Q: What chemical problem does this site pose?

A: The target, a PqqD family protein from Bacillota, offers an exposed strand edge beside helices bearing both greasy and charged side chains. A binder has to satisfy polar groups while covering hydrophobic surface. All structures and binding effects here are computed, and none is measured.

Q: Here is the target: MFMKIKEGFVRRNVGGSEVVVAVGKASVEFNAMINLNSTGAFIWSLLEKQADEKEIVDAMAEKYGIDTELASRDVRAFLEKARSAGVIEE

And the starting nanobody, numbered sequentially rather than by an antibody scheme: QVQLVETGGGLVQPGGSLKLSCAASGSSISGYNVGWYRQAPGKQRELVATMSSGGGIYSEDSVKGRFTISRDNAKNTVYLQMNSLKPEDTAVYYCNAWDDGPLGLDYWGQGTQVTVSS

This is the structural model for those sequences.
């Protein structure tokens, strides 16, 4: 299943930190600021261009030199949170 | 989604007390770090007190001993007990809840006004 960040989420680097805020129509439905650490920013970048879970897991395993099982667990946790927060369209 | 609504602000004389409440709705905040910030007119928002998800408490020196943060997870509510209030405590008080990790969600309330004046 391909996933993508919904329209209306703008990423900014603020003081060395990656922050995402909802703008326009998305700001009516989403009331948090999002703080991304370096791992989160990497996954978010993949989702901005649309990706499925396998693509994200493979990219994570390669970038961080970790096995696929660990990458899969971390990616799944991230995606579950992103879905429940309502920032992903599938 | 978590929505935070502060109540309990008002006008109080110096030396008085107020207890602020921050009711959270939408999801439980028991796994979140929580905090109170304040902003006086023309000043930057400043930290007042925080409580980590594990229960660790921090308070700024200017309020230490006078203000106490607490939470009631069963009521999904955060509190700030403010004693020995001073005119310098006059500000809008904001409730904040945030989590850590690769995707950290950071929620803010709309604020409640506290005015300490004769």
């Amino acid at each position: 299943m391909f996933m993508k960040i919904k329209e209306g989420f703008v990423r900014r680097n603020v003081g060395g930190s990656e922050v995402v805020v909802a703008v326009g129509k998305a700001s009516v439905e989403f009331n948090a600021m999002i703080n991304l650490n370096s791992t989160g920013a990497f996954i978010w970048s993949l989702l901005e261009k649309q990706a499925d879970e396998k693509e994200i897991v493979d990219a994570m395993a390669e970038k961080y030199g970790i096995d696929t099982e660990l990458a899969s667990r971390d990616v799944r946790a991230f995606l579950e949170k992103a879905r429940s927060a309502g920032v992903i369209e599938e | 989604q978590v929505q935070l609504v502060e109540t309990g602000g008002g006008l109080v004389q110096p030396g008085g007390s107020l207890k602020l409440s921050c009711a959270a709705s939408g999801s439980s905040i028991s796994g979140y770090n929580v905090g109170w910030y304040r902003q006086a007119p023309g000043k930057q928002r400043e930290l007042v007190a925080t409580m980590s998800s594990g229960g660790g408490i921090y308070s700024e020196d200017s309020v230490k001993g006078r203000f106490t943060i607490s939470r009631d997870n069963a009521k999904n509510t955060v509190y700030l007990q403010m004693n020995s209030l001073k005119p310098e405590d006059t500000a809008v008080y904001y409730c904040n809840a945030w989590d850590d990790g690769p995707l950290g969600l950071d929620y803010w309330g709309q604020g409640t006004q506290v005015t300490v004046s004769s």

How do they meet?

A: Mainly through the binder's CDR3 loop, which pairs backbones with the target's Met33, Asn35 and Asn37 and lays side chains against its helices.

Q: If we change binder glycine 104 to tyrosine and leucine 105 to alanine, do we lose affinity?

A: Yes, predicted affinity falls sharply, and no reliable complex forms. Gly104 makes a backbone hydrogen bond with the target's Asn35, while Leu105 rests on its Lys81 and Ala85. The ring may crowd the strand, or alanine may leave a gap.

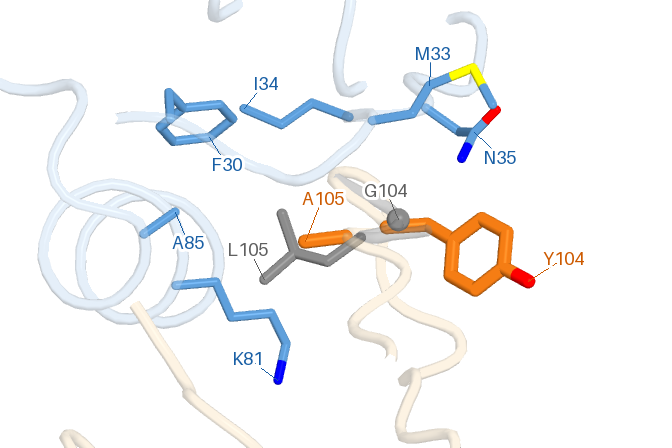
Glycine 104 to tyrosine and leucine 105 to alanine near target Asn35, Lys81 and Ala85, with old side chains gray, new ones orange and target residues blue. These views use one predicted model apiece and draw its polar contacts as dashes; only those that persist from model to model count as bonds in the text.

Q: Do leucine 103 to phenylalanine and glycine 104 to proline hurt or help?

A: They are predicted to hurt badly, leaving no credible placement. Leu103 sits among the target's Ile34, Leu36, Phe78 and Ala82, where a rigid ring may not fit. Proline also lacks the backbone NH used in strand pairing.

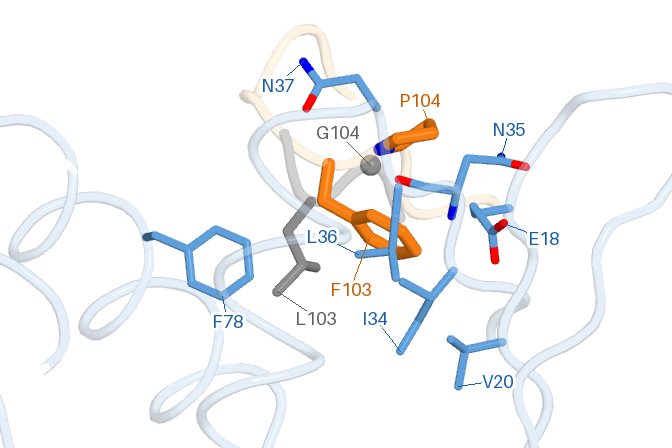
Leucine 103 to phenylalanine and glycine 104 to proline, overlaid on the earlier pose near target Ile34, Asn35 and Phe78.

Q: Should I prioritize glycine 101 to leucine with tyrosine 107 to isoleucine?

A: No, expected binding drops steeply and the pose becomes uncertain. Gly101 only grazes the target's Asn35 and Asn37, whereas Tyr107 lies on its Asn31 and Ala32. Losing either the loop's flexibility or the flat ring could be responsible.

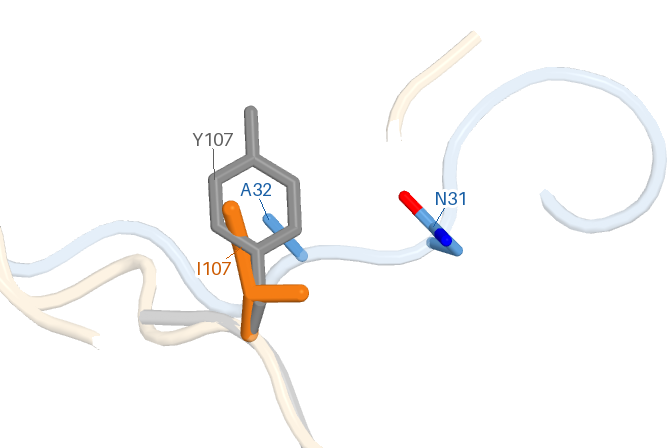
Tyrosine 107 to isoleucine, overlaid on the earlier pose beside target Asn31 and Ala32.

Q: Consider aspartate 100 to glutamate with aspartate 106 to tyrosine. Do they raise, lower or preserve binding?

A: They raise predicted binding, and this mutant becomes the working design. Tyr106 keeps the backbone bond and packing with the target's Met33 and extends over Asn35, which plausibly explains the gain. Position 100 just brushes target Lys81 either way, and binder Gln1 leaves target Phe30.

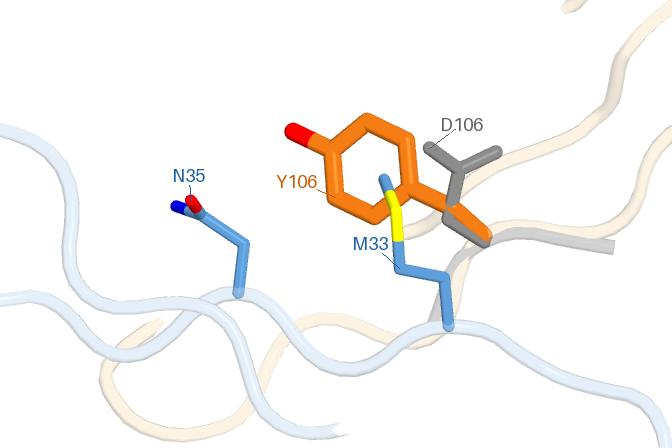
Aspartate 106 to tyrosine beside target Met33 and Asn35.

Q: Would tyrosine 58 to asparagine with proline 102 to methionine be preferred over the working design?

A: Yes, it is modelled to bind better, and both replacements carry forward. Met102 retains proline's backbone bond to target Asn37 and its packing on Asn37 and Phe78, and its longer chain also reaches Thr39 and Asp74. Binder Leu103 adds packing on target Trp44 and Lys81. Position 58, in CDR2, has no lasting contact before or after, so methionine seems the likelier cause.

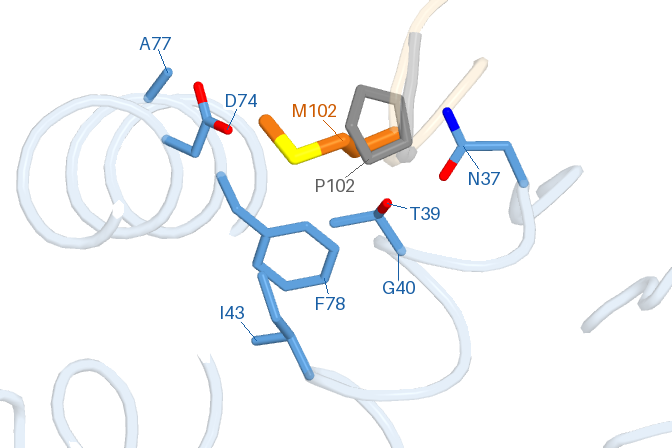
Proline 102 to methionine among target Asn37, Thr39, Asp74 and Phe78.

Q: If the working design acquires leucine 103 to valine and glycine 104 to aspartate, which way does binding move?

A: Far downward, by prediction, with no dependable pose. Valine may be too short for the target's pocket around Leu36 and Phe78, and aspartate may force a charge against the strand at Asn35.

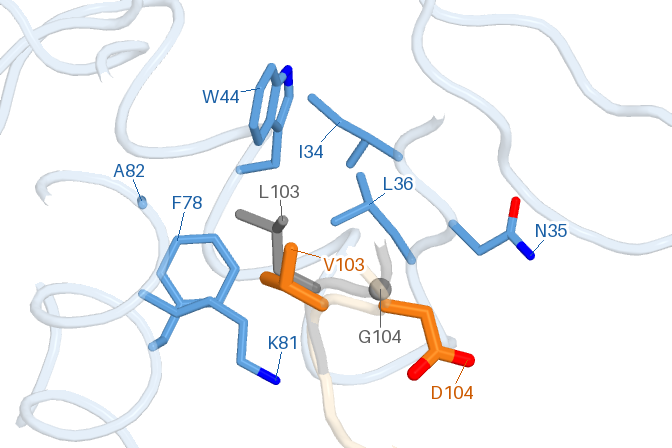
Leucine 103 to valine and glycine 104 to aspartate near target Asn35, Leu36 and Phe78.

Q: Do we lose affinity with aspartate 99 to glutamate and glycine 101 to tyrosine?

A: Yes, computed affinity falls a long way. Glu99 keeps the salt bridge to the target's Lys81, and Tyr101 now leans on that lysine, but binder Leu103 loses its backbone hydrogen bond to it. The added bulk may displace the lysine.

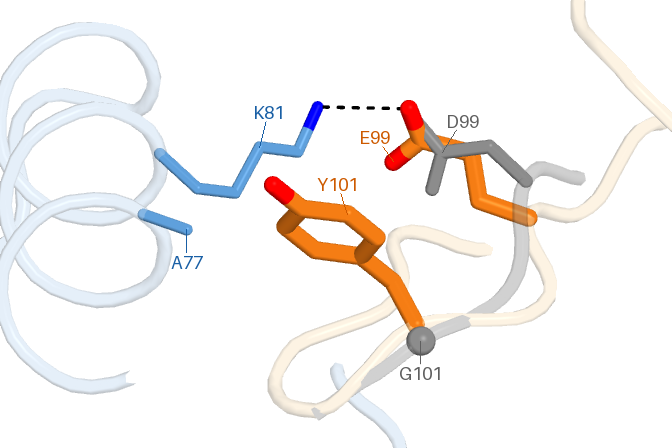
Glycine 101 to tyrosine and aspartate 99 to glutamate near target Ala77 and Lys81.

Q: Say whether glutamate 100 to alanine with leucine 105 to alanine hurts or helps.

A: It hurts greatly in the prediction, which finds no convincing complex. Glu100 has no persistent contact, while Leu105 covers the target's Ala32, Lys81 and Ala85. Lost leucine packing is the simpler explanation, though glutamate could matter to the loop itself.

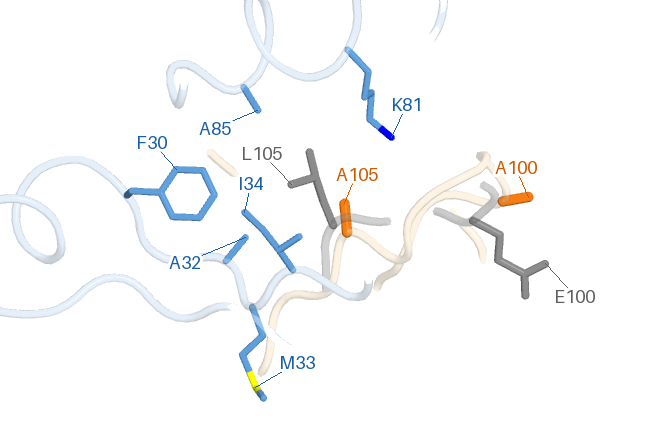
Leucine 105 and glutamate 100 to alanine, overlaid on the earlier pose near target Ala32, Lys81 and Ala85.

Q: Is methionine 102 to histidine with glycine 104 to histidine worth prioritizing?

A: No, predicted binding is much weaker, and the binder finds no settled position. A polar ring may substitute poorly for methionine against the target's Phe78, and Gly104 again gains a side chain where the backbones meet.

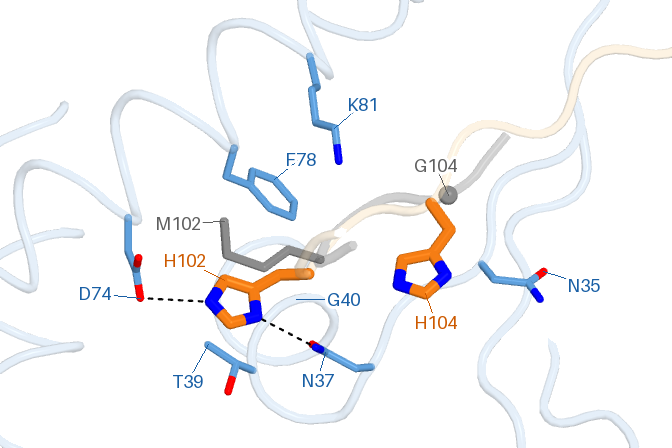
Methionine 102 and glycine 104 to histidine near target Asn35, Asn37 and Phe78.

Q: What do aspartate 99 to glycine and tyrosine 106 to asparagine do to binding?

A: They lower it in the model. Gly99 gives up the salt bridge to target Lys81, and binder Leu105 also slips off that lysine. Asn106 still bonds to and rests on target Met33 but no longer covers Asn35. Either loss could contribute.

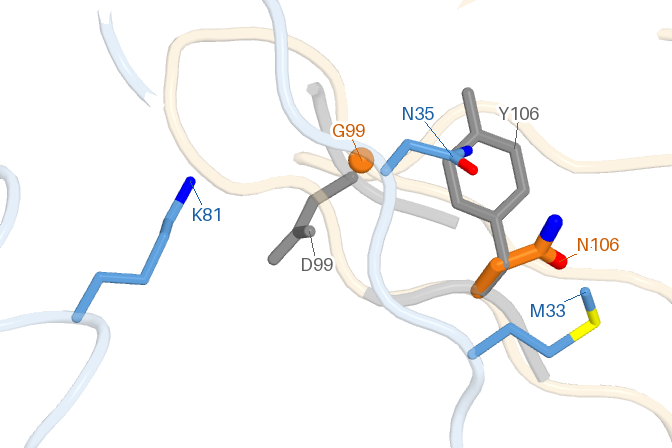
Tyrosine 106 to asparagine and aspartate 99 to glycine near target Met33, Asn35 and Lys81.

Q: Would leucine 103 to methionine with tyrosine 106 to glutamate be preferred?

A: Yes, it is expected to bind better and becomes the working design. Met103 keeps the target's Ile34, Leu36, Phe78 and Ala82 and the backbone bond to Lys81, trading packing on Trp44 and Lys81 for Val87. Its flexible chain may settle deeper. Glu106 keeps the backbone bond to target Met33 and exchanges ring packing for a hydrogen bond to Asn35. Binder Leu105 loses target Ala85. Neither replacement can be credited alone.

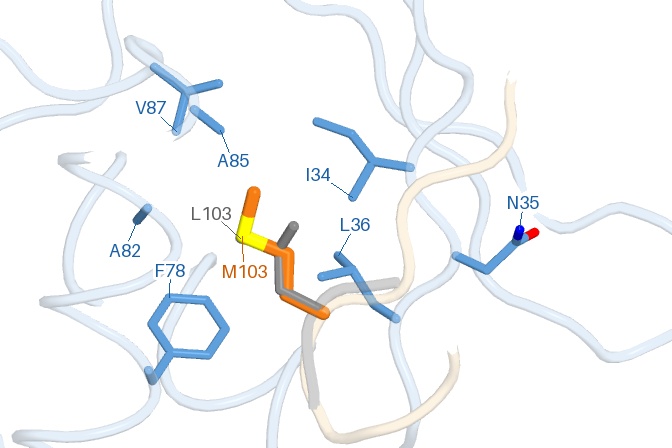
Leucine 103 to methionine among target Ile34, Leu36, Phe78, Ala82 and Val87.

Q: Suppose we add aspartate 99 to threonine and glutamate 106 to arginine. Where does binding go?

A: Downward, the prediction says. Thr99 reduces the salt bridge with target Lys81 to a hydrogen bond, and Arg106 keeps the backbone pairing but loses the bond to target Asn35. Binder Glu100 gains a backbone bond to Lys81, apparently too little compensation, while binder Gln1 releases target Ala85.

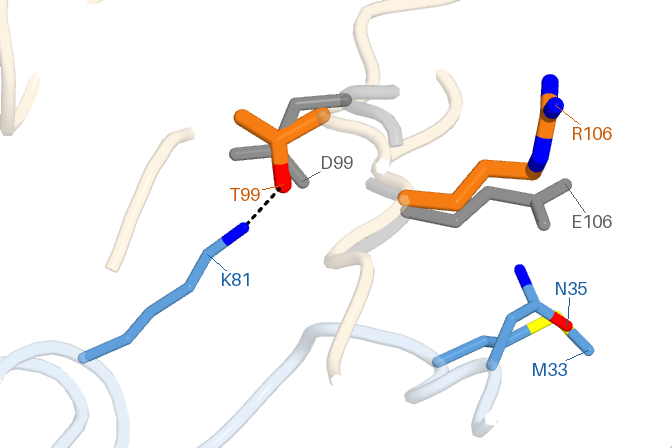
Glutamate 106 to arginine and aspartate 99 to threonine near target Met33, Asn35 and Lys81.

Q: If we make aspartate 99 to glutamate and glutamate 106 to alanine, do we lose affinity?

A: Yes, modelled affinity falls heavily. The salt bridge survives, and Ala106 touches target Met33 and Asn35 but cannot hydrogen-bond through its side chain. Binder Gln1 and Val2 detach, while its framework Tyr37 and Arg45 meet the target around Val14, Gly15 and Ser17. The nanobody may be tilting.

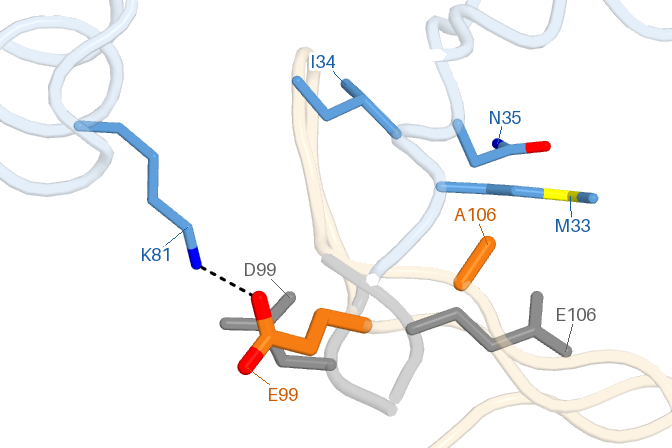
Glutamate 106 to alanine and aspartate 99 to glutamate near target Met33, Asn35 and Lys81.

Q: Do glycine 101 to serine and tyrosine 107 to serine hurt or help?

A: They hurt predicted binding. Ser101 gains a hydrogen bond to target Lys81, but Ser107 hardly reaches target Ala32. Binder Val2 loses target Asn31, Leu105 loses Ala32, and Gln1 switches its bond from Ala85 to Ala32. The ring probably supports this end of the interface.

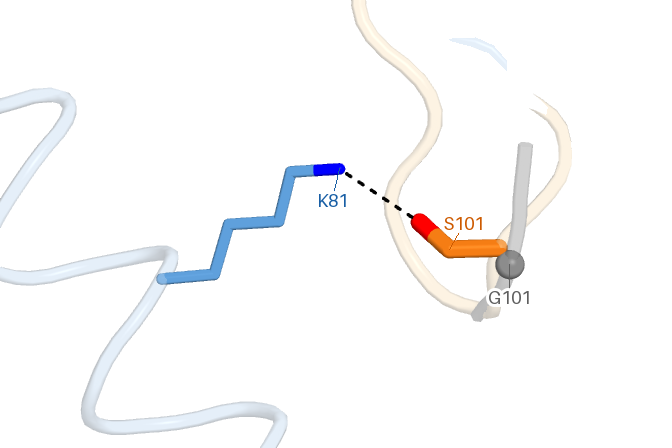
Glycine 101 to serine beside target Lys81.

Q: Should I prioritize glycine 101 to aspartate with tyrosine 107 to glycine?

A: No, computed binding is far weaker. Asp101 adds a salt bridge to target Lys81 and a backbone bond to Asn37, but Gly107 only skims target Asn31 and Ala32. The pose shifts: binder Gln1 and Val2 let go, and other framework residues land on target Met33 and Val23. The new bonds seem unable to offset the missing ring.

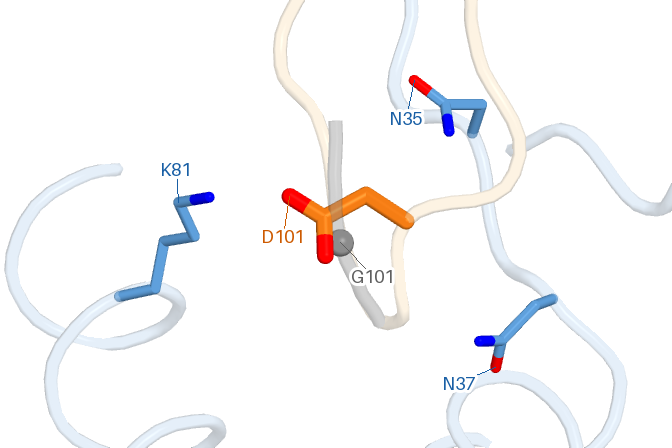
Glycine 101 to aspartate near target Asn35, Asn37 and Lys81.

Q: Consider glycine 104 to arginine with tyrosine 107 to aspartate. What happens to binding?

A: It is predicted to drop severely, with no trustworthy pose. Arginine may obstruct pairing with target Asn35, and aspartate offers little surface to cover Asn31 and Ala32.

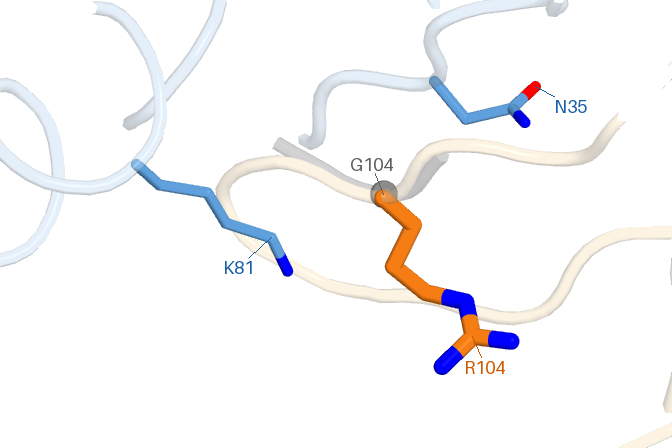
Glycine 104 to arginine near target Asn35 and Lys81.

Q: Would glycine 101 to methionine with glycine 104 to leucine be preferred?

A: No, the working design is predicted to bind far better, and the mutant has no clear placement. Both glycines lie near target Asn35, where the loop may need their small size or backbone freedom.

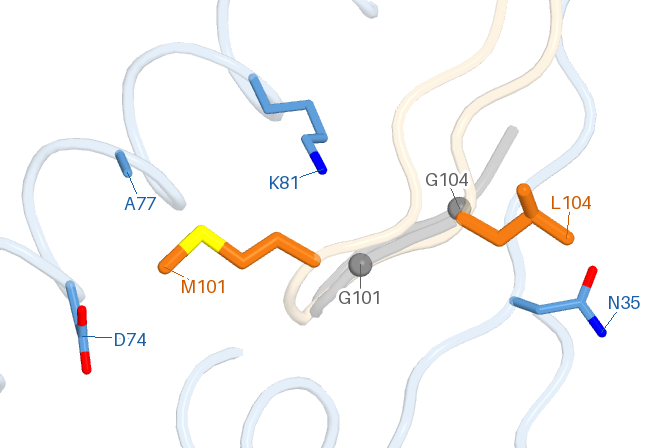
Glycine 104 to leucine and glycine 101 to methionine near target Asn35, Ala77 and Lys81.

Q: Which design comes out best?

A: The one carrying Asn58, Glu100, Met102, Met103 and Glu106, with a confidently modelled interface and much better predicted binding than the start: QVQLVETGGGLVQPGGSLKLSCAASGSSISGYNVGWYRQAPGKQRELVATMSSGGGINSEDSVKGRFTISRDNAKNTVYLQMNSLKPEDTAVYYCNAWDEGMMGLEYWGQGTQVTVSS

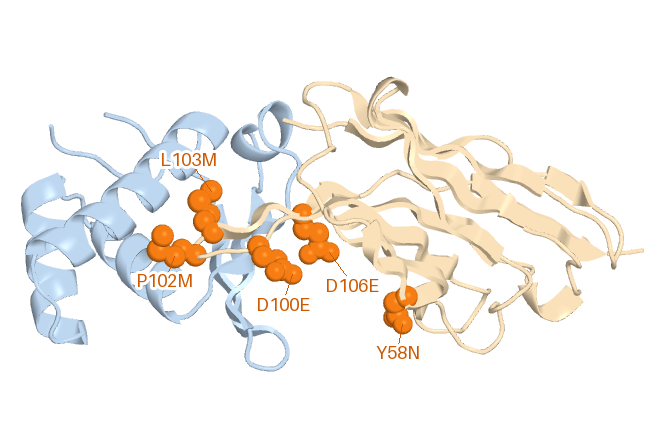
The final complex, with the target pale blue, the binder pale orange and changed side chains as orange spheres.

Q: What does this target want from a binder?

A: The predictions favor backbone pairing from binder positions 102, 104 and 106 to target Asn37, Asn35 and Met33. They favor flexible hydrophobic chains beside target Phe78, with methionine at 102 and 103, and leucine at 105. Position 106 does best reaching target Asn35, as glutamate or tyrosine. Aspartate at 99 pairs with target Lys81, and tyrosine at 107 covers Asn31 and Ala32, apparently steadying the binder's Gln1 and Val2.

They disfavor any side chain tried at 104 or 101, trimming 105 or 107, and replacing Asp99, even with glutamate. Because replacements always come in pairs, these preferences are inferences, with the best support for keeping Gly104 and Tyr107.